# Mutations across the loops of a nanobody against an NTF2-like protein

## The target and its site

The target was a nuclear transport factor 2 family protein from Propionibacteriales; the sequence used may be one domain of it. Proteins of this family share a compact fold in which helices pack against a curved sheet.

Target sequence: MEAAVNKQAAINGYAAFSAMDPEAAMKDISDSILWVVGGNNLLTGEYVGKQAVGDLWMKIVEKGFKTTPREFIAEGDKVVVLCDTELDGELGQTADVLSYDAEGKLVRFDTFGDEAVLDRVFPI

The binder was a nanobody, a single antibody domain that meets its target mainly through three loops, CDR1, CDR2 and CDR3.

Starting nanobody sequence: QVQLVESGGGLVQVGGSLRLSCVVSGSISSMFYIGWYRQAPGKRREMVADITFGGELIYAGSVKGRFTISRDNAKKTSYLQMNNVKPEDTGVYYCRLFDFRSYWGQGTQVTVSS

Computed backbone of the complex, before any changes:
């Protein structure tokens, strides 16, 4: 959808996640969501659909995952979110790349900068 | 105001069976794990079985093949079927629901006697 609409959807999603409201955080996520986790860890891979993504969220939140967005940058169908993060008490930073469809639903999520932390918290 | 109430605990003979129930009440997210944990005297609480939001069944190695977790969404109830129980299964069994927050029941005692 329009960049400003996509940006607001991203803002709302991160706010809902921080408020511990997973249903609200899923509001603007497509049923066909592709969520990509990098690195070489137990979570590495692709998560297709809201059930798989929800299970991923539960696993990281159970390990104390928190994210604080510092900046939202929207252009075209993408929003880049620059985040300060915590996982298992370890502080970090990510750049999240969110891709939206014509209905304003999130269809792809990629995170960069978290591989070393994920590898350490979820070791193979 | 989420509440979890366990029932079905009690005394059971070694090799016997017992079925635990956990009834969930209150306003909860549809995105949750539900499961069973146990605590023996002097030990830490440990996972026994879990059902993920996506429907995956997870068991502790010590109970795999003997215990079965299930749920009835219409009744908002989770069940733990305990078969071929052993003395080491003695403890307080807690129902847990996790929707970014952990909710616990008060527990139900299971005592395995010889």
């Amino acid at each position: 959808m329009e960049a400003a609409v996509n940006k607001q959807a991203a803002i709302n999603g991160y706010a809902a996640f921080s408020a511990m409201d997973p249903e609200a955080a899923m509001k603007d996520i497509s049923d066909s969501i592709l969520w990509v986790v990098g690195g070489n860890n137990l979570l590495t891979g692709e998560y297709v659909g809201k059930q798989a993504v929800g299970d991923l969220w539960m696993k990281i939140v159970e390990k104390g995952f928190k994210t604080t967005p510092r900046e939202f940058i929207a252009e075209g169908d993408k929003v880049v979110v620059l985040c300060d993060t915590e996982l298992d008490g370890e502080l970090g930073q990510t750049a999240d790349v969110l891709s939206y469809d014509a209905e304003g639903k999130l269809v792809r999520f990629d995170t960069f900068g978290d591989e070393a932390v994920l590898d350490r918290v979820f070791p193979i | 105001q989420v509440q979890l109430v366990e029932s079905g605990g009690g005394l059971v003979q070694v090799g016997g069976s017992l079925r635990l129930s956990c009834v969930v009440s209150g306003s909860i997210s549809s995105m949750f794990y539900i499961g069973w944990y146990r605590q023996a005297p002097g030990k830490r609480r440990e996972m026994v079985a879990d059902i993920t939001f996506g429907g995956e069944l997870i068991y502790a190695g010590s109970v795999k093949g003997r215990f079965t977790i299930s749920r009835d969404n219409a009744k908002k109830t989770s069940y733990l079927q305990m078969n071929n129980v052993k003395p080491e299964d003695t403890g307080v069994y807690y129902c847990r629901l996790f929707d970014f927050r952990s909710y616990w029941g008060q527990g139900t005692q299971v005592t395995v006697s010889s």

Both chains are numbered sequentially. Every structure and every binding effect described here was computed, and none was measured.

The site lay mostly on target helices. It combined greasy residues (Phe17, Ala19, Met20, Pro22, Met26, Trp57, Met58, Val61) with acidic ones (Asp21, Glu23, Asp55, Glu62). Each design below was made from the parent sequence, meaning the best design so far, which was replaced only when a new design was predicted to surpass it.

## One position in each loop

The first design carried Met31Val in CDR1. Against the target, the Met31Val form was predicted to perform far worse than the parent sequence, which was therefore kept. In the parent, binder Met31 packed against target Pro22, Glu23 and Met26. With valine, the model offered no trustworthy placement of the nanobody, so no new contacts could be read. Valine is also greasy but shorter, so the loss probably reflected reach rather than polarity.

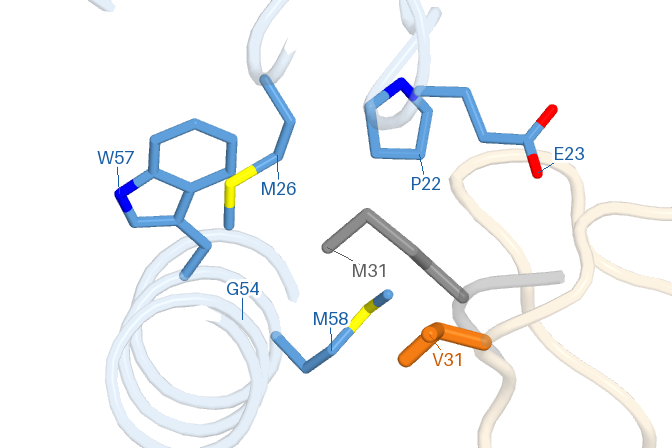
Close-up of Met31Val laid onto the earlier design's pose, with the old side chain in gray, the new one in orange and target residues Pro22, Glu23, Met26 and Met58 among those in blue. Throughout, dashed lines are the polar contacts of just the one model drawn; the text goes by what most predictions agree on, which may be fewer bonds.

The next design carried Phe100Gln in CDR3. Upon this mutation, the complex with the target was predicted to form far less readily, and the parent sequence stayed in place. Binder Phe100 had the broadest contact of all, packing on target Phe17, Met20, Pro22, Trp57, Met58 and Val61. The glutamine form could not be placed reliably. A polar amide is a poor match for so greasy a surface, which probably explains the result.

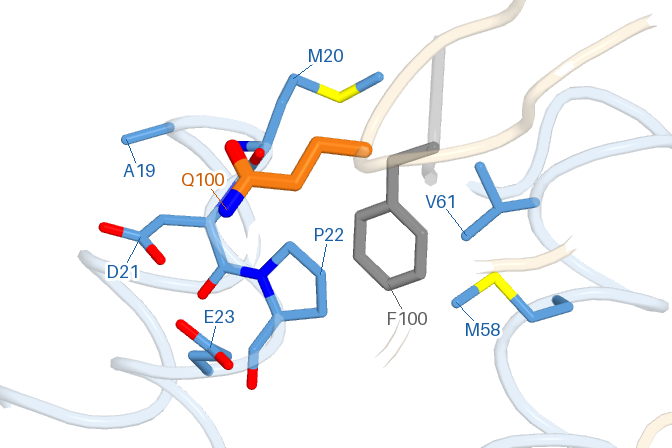
Close-up of Phe100Gln laid onto the earlier design's pose, with target residues including Met20, Pro22, Met58 and Val61.

A further design carried Phe53Asn in CDR2. Following the mutation, the complex with the target was predicted to be less stable, and the parent sequence was retained. Binder Phe53 had packed on target Gln51 and Gly54 while its backbone hydrogen-bonded to Asp55. Asn53 kept that backbone bond and added another to Gln51, but the packing disappeared, as did the hydrogen bond from binder Thr52 to Asp55. The small, polar side chain probably gave up more in packing than the extra backbone bond returned.

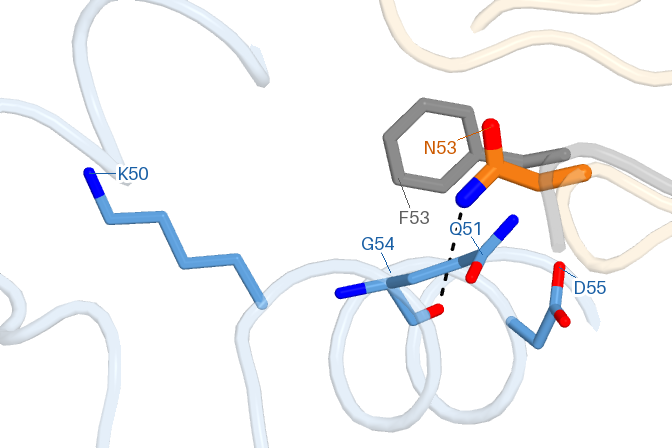
Close-up of Phe53Asn, with target residues Lys50, Gln51, Gly54 and Asp55.

## Combined mutations across the loops

Another design joined Phe32Tyr in CDR1 with Arg96His + Phe100Met in CDR3. Against the target, this triple form was predicted to perform far worse than the parent sequence, which was not replaced. Phe32 had only grazed target Met58, whereas Arg96 formed a salt bridge with Glu62 and Phe100 filled the greasy patch. No dependable arrangement emerged for the triple mutant. Histidine is a weaker positive charge than arginine and may have served Glu62 poorly, but the three mutations could not be separated.

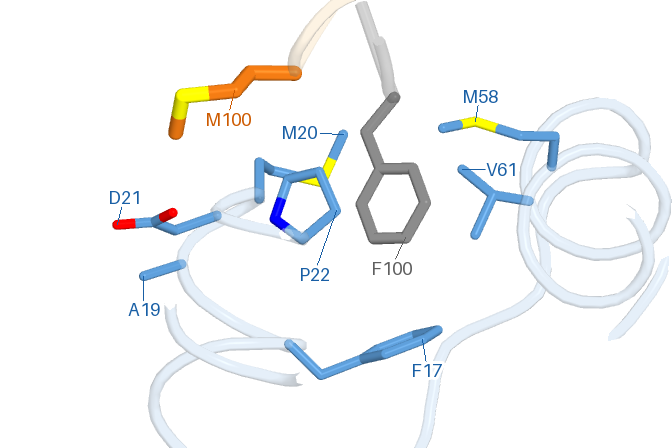
Close-up of Phe100Met laid onto the earlier design's pose, with target residues including Phe17, Met20, Pro22, Met58 and Val61.

The design after it carried Phe32Leu + Thr52Tyr + Arg101Tyr, one mutation in each loop. Upon these changes, the complex with the target was predicted to form far less readily, so the parent sequence remained. Binder Thr52 had hydrogen-bonded to target Asp55, and Arg101 had packed on Met20; Phe32 contributed little. The model could not settle the mutant on the site. Tyrosine is much bulkier than threonine and may have crowded the contact with Asp55, though the trio does not show which mutation mattered.

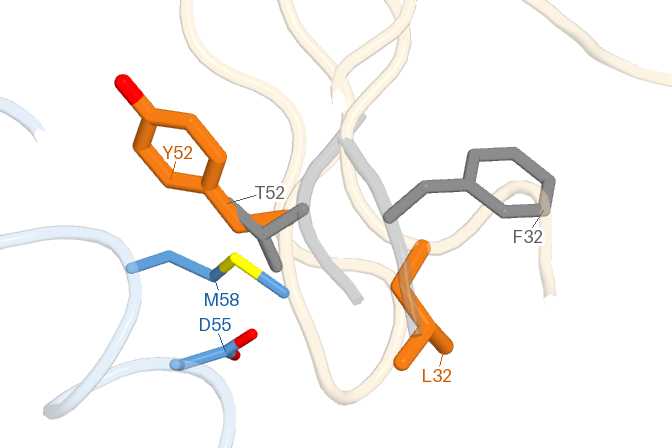
Close-up of Thr52Tyr and Phe32Leu laid onto the earlier design's pose, with target residues Asp55 and Met58.

Thr52Ile + Phe100Trp + Arg101Trp followed, one mutation in CDR2 and two in CDR3. Following them, the complex with the target was predicted to be far less stable, and the parent sequence was kept. The binding arrangement was again too uncertain to read. Isoleucine's side chain cannot hydrogen-bond to Asp55 as threonine did, and this may have contributed. The share of each tryptophan is unknown.

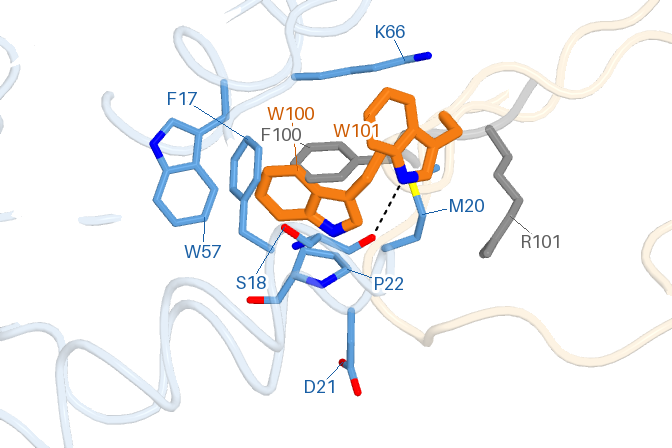
Close-up of Phe100Trp and Arg101Trp, with target residues including Phe17, Met20, Asp21, Pro22 and Trp57.

## CDR3 and the neighboring edge of CDR1

Arg101Tyr was then made alone in CDR3. Against the target, the Arg101Tyr form was predicted to perform far worse than the parent sequence, which held its place. The only contact listed for binder Arg101 was packing on target Met20, and the tyrosine form had no credible pose. Tyrosine could also pack on a methionine, so that contact alone does not explain so large a loss; the missing positive charge is one possible reason. This mutation alone could account for the failure of the earlier trio that contained it.

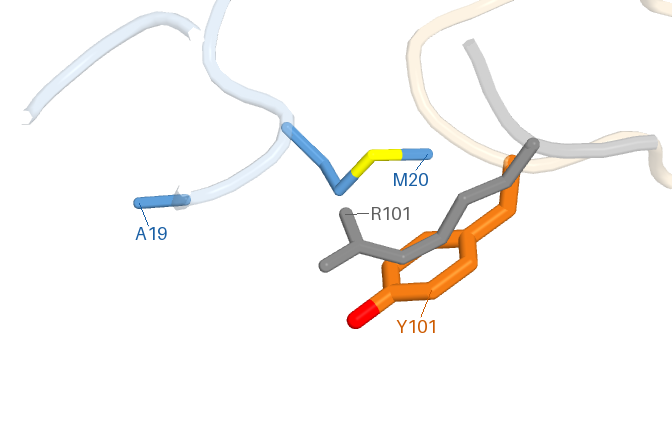
Close-up of Arg101Tyr laid onto the earlier design's pose, with target residues Ala19 and Met20.

Phe98Leu, also in CDR3, came next. Upon this mutation, the complex with the target was predicted to form far less readily, leaving the parent sequence unchanged. Binder Phe98 had packed on target Met58, Val61 and Glu62, and with leucine the model lost its confidence in where the nanobody sat. Leucine is greasy too but has no aromatic ring, so the broad, flat face of phenylalanine probably mattered here.

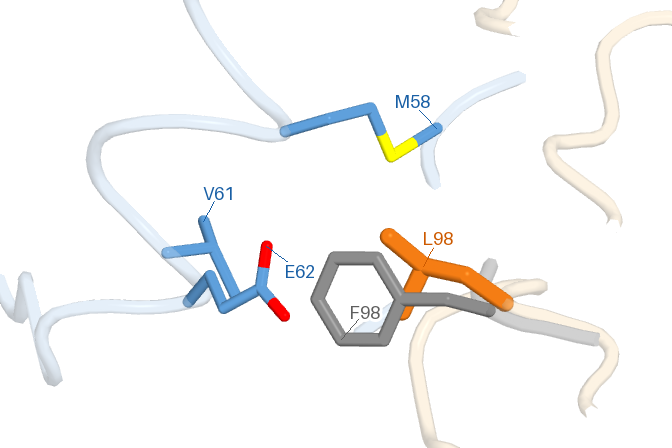
Close-up of Phe98Leu laid onto the earlier design's pose, with target residues Met58, Val61 and Glu62.

Phe32Trp was tried in CDR1. Following the mutation, the complex with the target was predicted to be less stable, and the parent sequence was retained. Phe32 had only brushed target Met58, and Trp32 made no lasting contact at all. Next to it, binder Tyr33 lost the side-chain hydrogen bond to the backbone of Asp55. The larger tryptophan may have disturbed its neighbor.

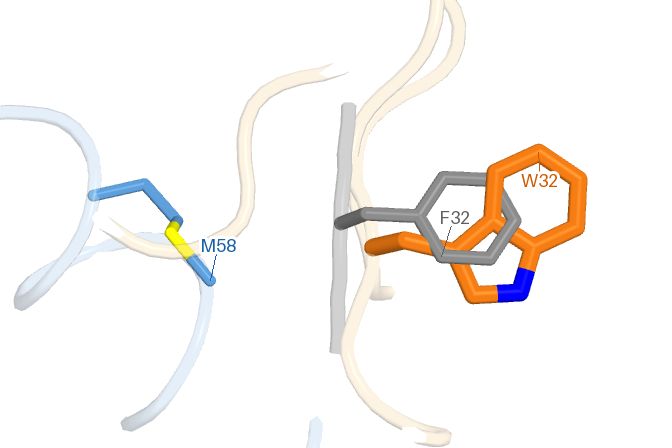
Close-up of Phe32Trp, with target residue Met58.

Another design combined Tyr33Ser in CDR1 with Arg96Asn + Arg101Phe in CDR3. Against the target, this form was predicted to perform far worse than the parent sequence, which stayed. Tyr33 had packed on target Asp55 and Met58 and hydrogen-bonded to the backbone of Asp55, while Arg96 held its salt bridge with Glu62. The mutant yielded no reliable pose. Removing two positive charges from a binder facing an acidic site probably hurt, but the individual contributions remain unresolved.

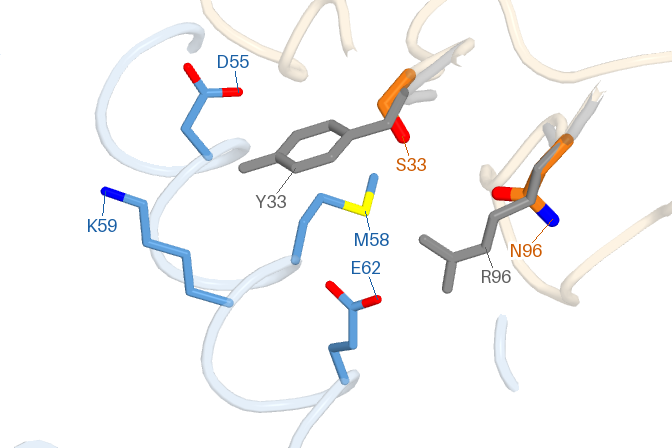
Close-up of Tyr33Ser and Arg96Asn laid onto the earlier design's pose, with target residues Asp55, Met58, Lys59 and Glu62.

## CDR2 facing Asp55, and its CDR1 neighbors

Gly54Ser was made in the binder's CDR2. Upon this mutation, the complex with the target was predicted to form more readily, and the serine was carried forward into a new parent sequence. Binder Gly54 had offered only a backbone hydrogen bond to target Asp55. Ser54 kept it, added a second hydrogen bond to Asp55 and packed on Gln51. Binder Met31 also gained packing on Met58, although binder Glu56 now sat close to the like-charged Asp55. The small hydroxyl group probably suited the acidic Asp55.

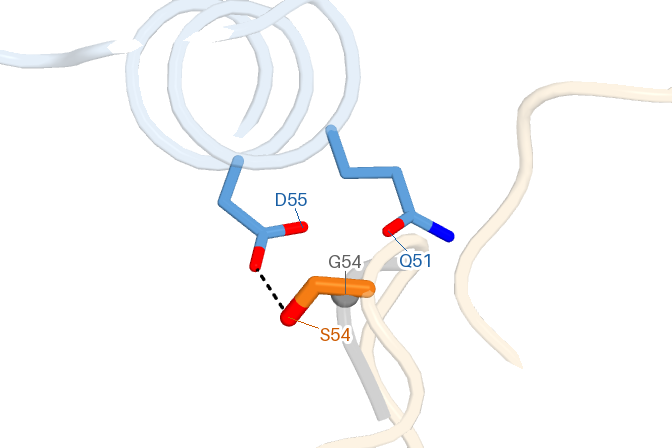
Close-up of the binder mutation Gly54Ser, with target residues Gln51 and Asp55.

Ser29Gly in CDR1 was added to that parent. Following the mutation, the complex with the target was predicted to be more stable, and the glycine was carried forward too. Ser29 had lightly touched target Pro22 and Glu23, and Gly29 only grazed Glu23. These contacts do not explain the gain.

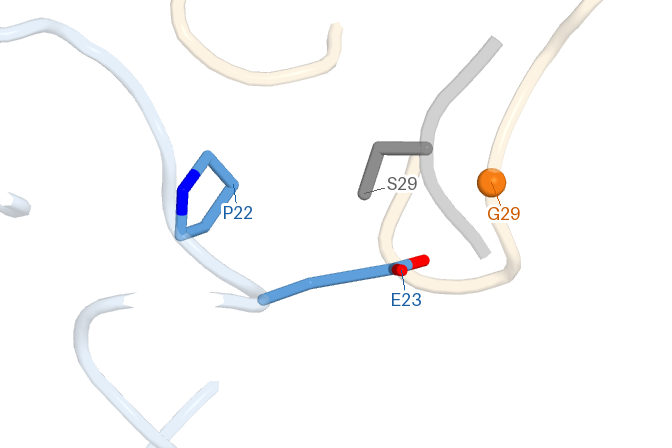
Close-up of Ser29Gly, with target residues Pro22 and Glu23.

The following design joined Ile28Leu + Phe32Tyr in CDR1 with Phe53Leu in CDR2. Against the target, this form was predicted to perform better than the parent sequence, and all three mutations were carried forward. Position 28 had no steady target contact before or after, and position 32 still only skimmed Met58. Leu53 kept the backbone hydrogen bond to Asp55, gained one to Gln51, and packed on target Gly54, Asp55 and Met58. Met31 gained a backbone hydrogen bond to Glu23. The Thr52 bond to Asp55 was lost, but Glu56 no longer crowded that acid. Leucine's greasy contact with Met58 may have helped, though the gain belongs to the trio.

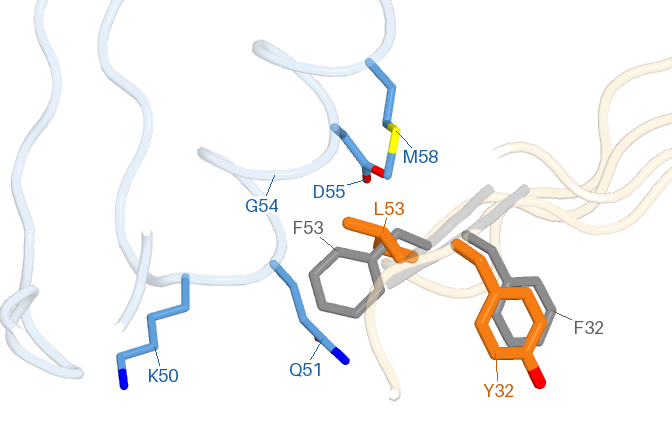
Close-up of Phe53Leu and Phe32Tyr, with target residues Lys50, Gln51, Gly54, Asp55 and Met58.

Ser30Tyr in CDR1 was then combined with Leu53Gln + Ser54Thr in CDR2. Upon these changes, the complex with the target was predicted to form far less readily, and the parent sequence was kept. Tyr30 retained the backbone hydrogen bond to Glu23 and packed on it, replacing serine's second hydrogen bond. Gln53 lost both backbone bonds and the packing on Met58, though its side chain bonded to the backbone of Gln51. Thr54 packed on Gln51 but lost both hydrogen bonds to Asp55. New contacts from Met31 and Tyr33 did not compensate. Weaker polar pairing with Asp55 probably contributed, but the trio alone cannot assign blame.

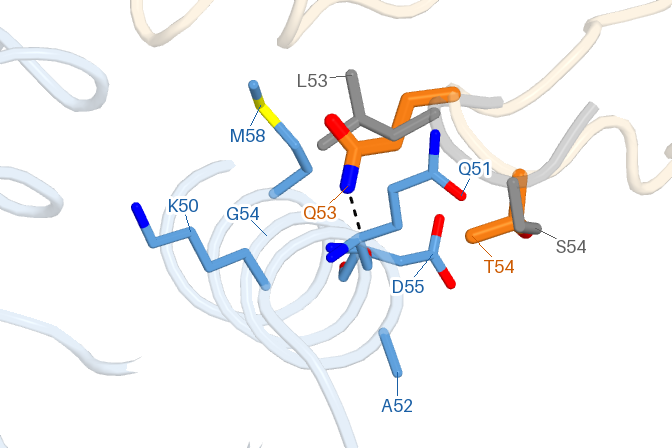
Close-up of Leu53Gln and Ser54Thr, with target residues including Gln51, Gly54, Asp55 and Met58.

## Around Glu23 and Phe98

Ser30Tyr was next tested by itself. Following the mutation, the complex with the target was predicted to be about equally stable, and the parent sequence kept its serine. As before, Tyr30 exchanged one hydrogen bond to Glu23 for packing on it, and the two probably balanced. The large loss in the previous design therefore needed one or both of its CDR2 mutations.

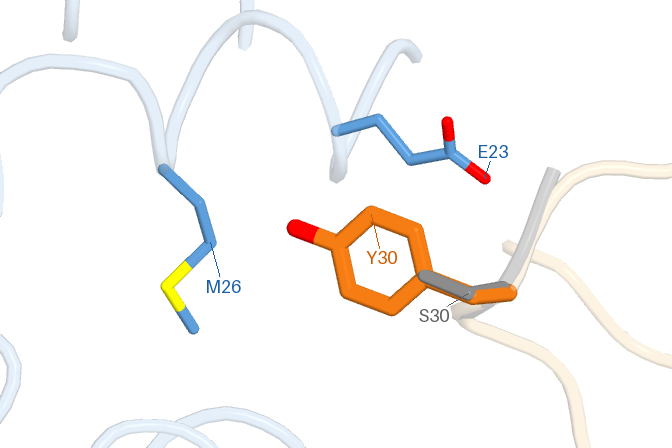
Close-up of Ser30Tyr, with target residues Glu23 and Met26.

Phe98Arg was made in CDR3. Against the target, the Phe98Arg form was predicted to perform far worse than the parent sequence, which was not replaced. Phe98 now packed on target Met58 and Val61, and the arginine form had no convincing placement. Arginine lacks the aromatic ring, as leucine did, and also brings a charge to a greasy contact.

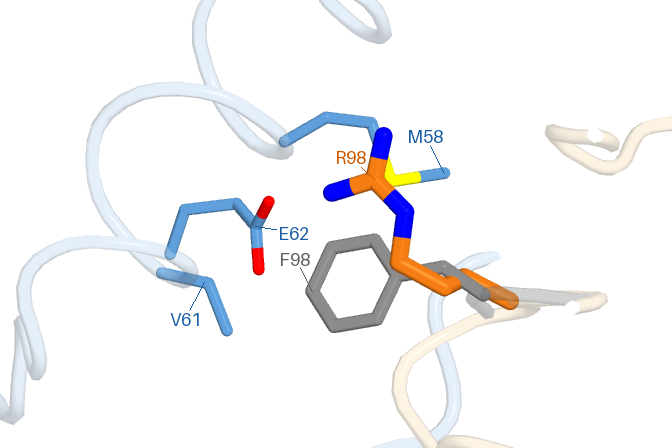
Close-up of Phe98Arg laid onto the earlier design's pose, with target residues Met58, Val61 and Glu62.

## The resulting interface

The best design carried Ile28Leu + Ser29Gly + Phe32Tyr + Phe53Leu + Gly54Ser. It was predicted to bind far better than the starting nanobody, through a confidently modelled interface in which Arg101 also hydrogen-bonded to the backbone of target Ala19 and Met20.

Final nanobody sequence: QVQLVESGGGLVQVGGSLRLSCVVSGSLGSMYYIGWYRQAPGKRREMVADITLSGELIYAGSVKGRFTISRDNAKKTSYLQMNNVKPEDTGVYYCRLFDFRSYWGQGTQVTVSS

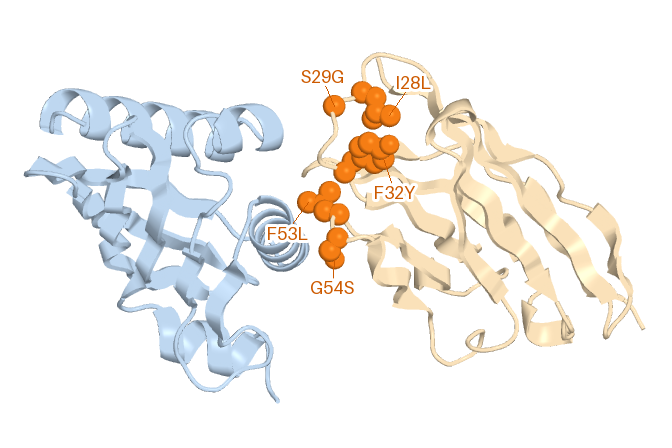
The whole final complex, with the target in pale blue, the binder in pale orange and the side chains that differ from the start as orange spheres.

## What this site wants from a binder

The predictions favored a greasy core flanked by polar and positively charged contacts. At position 100, phenylalanine suited the patch around Phe17, Trp57 and Met58, and glutamine was strongly disfavored; methionine and tryptophan failed only in combinations, so they remain undecided. At position 98, the predictions favored phenylalanine over both leucine and arginine, which points to an aromatic ring against Met58 and Val61. At position 31, methionine's length was favored over valine.

Facing Asp55, serine at position 54 was favored over glycine, while threonine appeared only in a failed combination. At position 53, asparagine was disfavored against phenylalanine; leucine came with a gain and glutamine with a loss, each alongside other mutations. A greasy side chain there is thus a reasonable but unproven preference.

Arginine at position 101 was clearly favored over tyrosine, and the two other aromatic replacements also failed, though in combinations. Keeping Arg96 opposite Glu62 and Tyr33 beside Asp55 is sensible on charge and contact, but neither was tested alone. Position 30 accepted serine or tyrosine about equally, position 32 disfavored tryptophan, and glycine at position 29 was favored for reasons the contacts do not show. Above all, the predictions advise against placing polar or charged groups in the greasy core, or trading away the arginines that face this acidic site.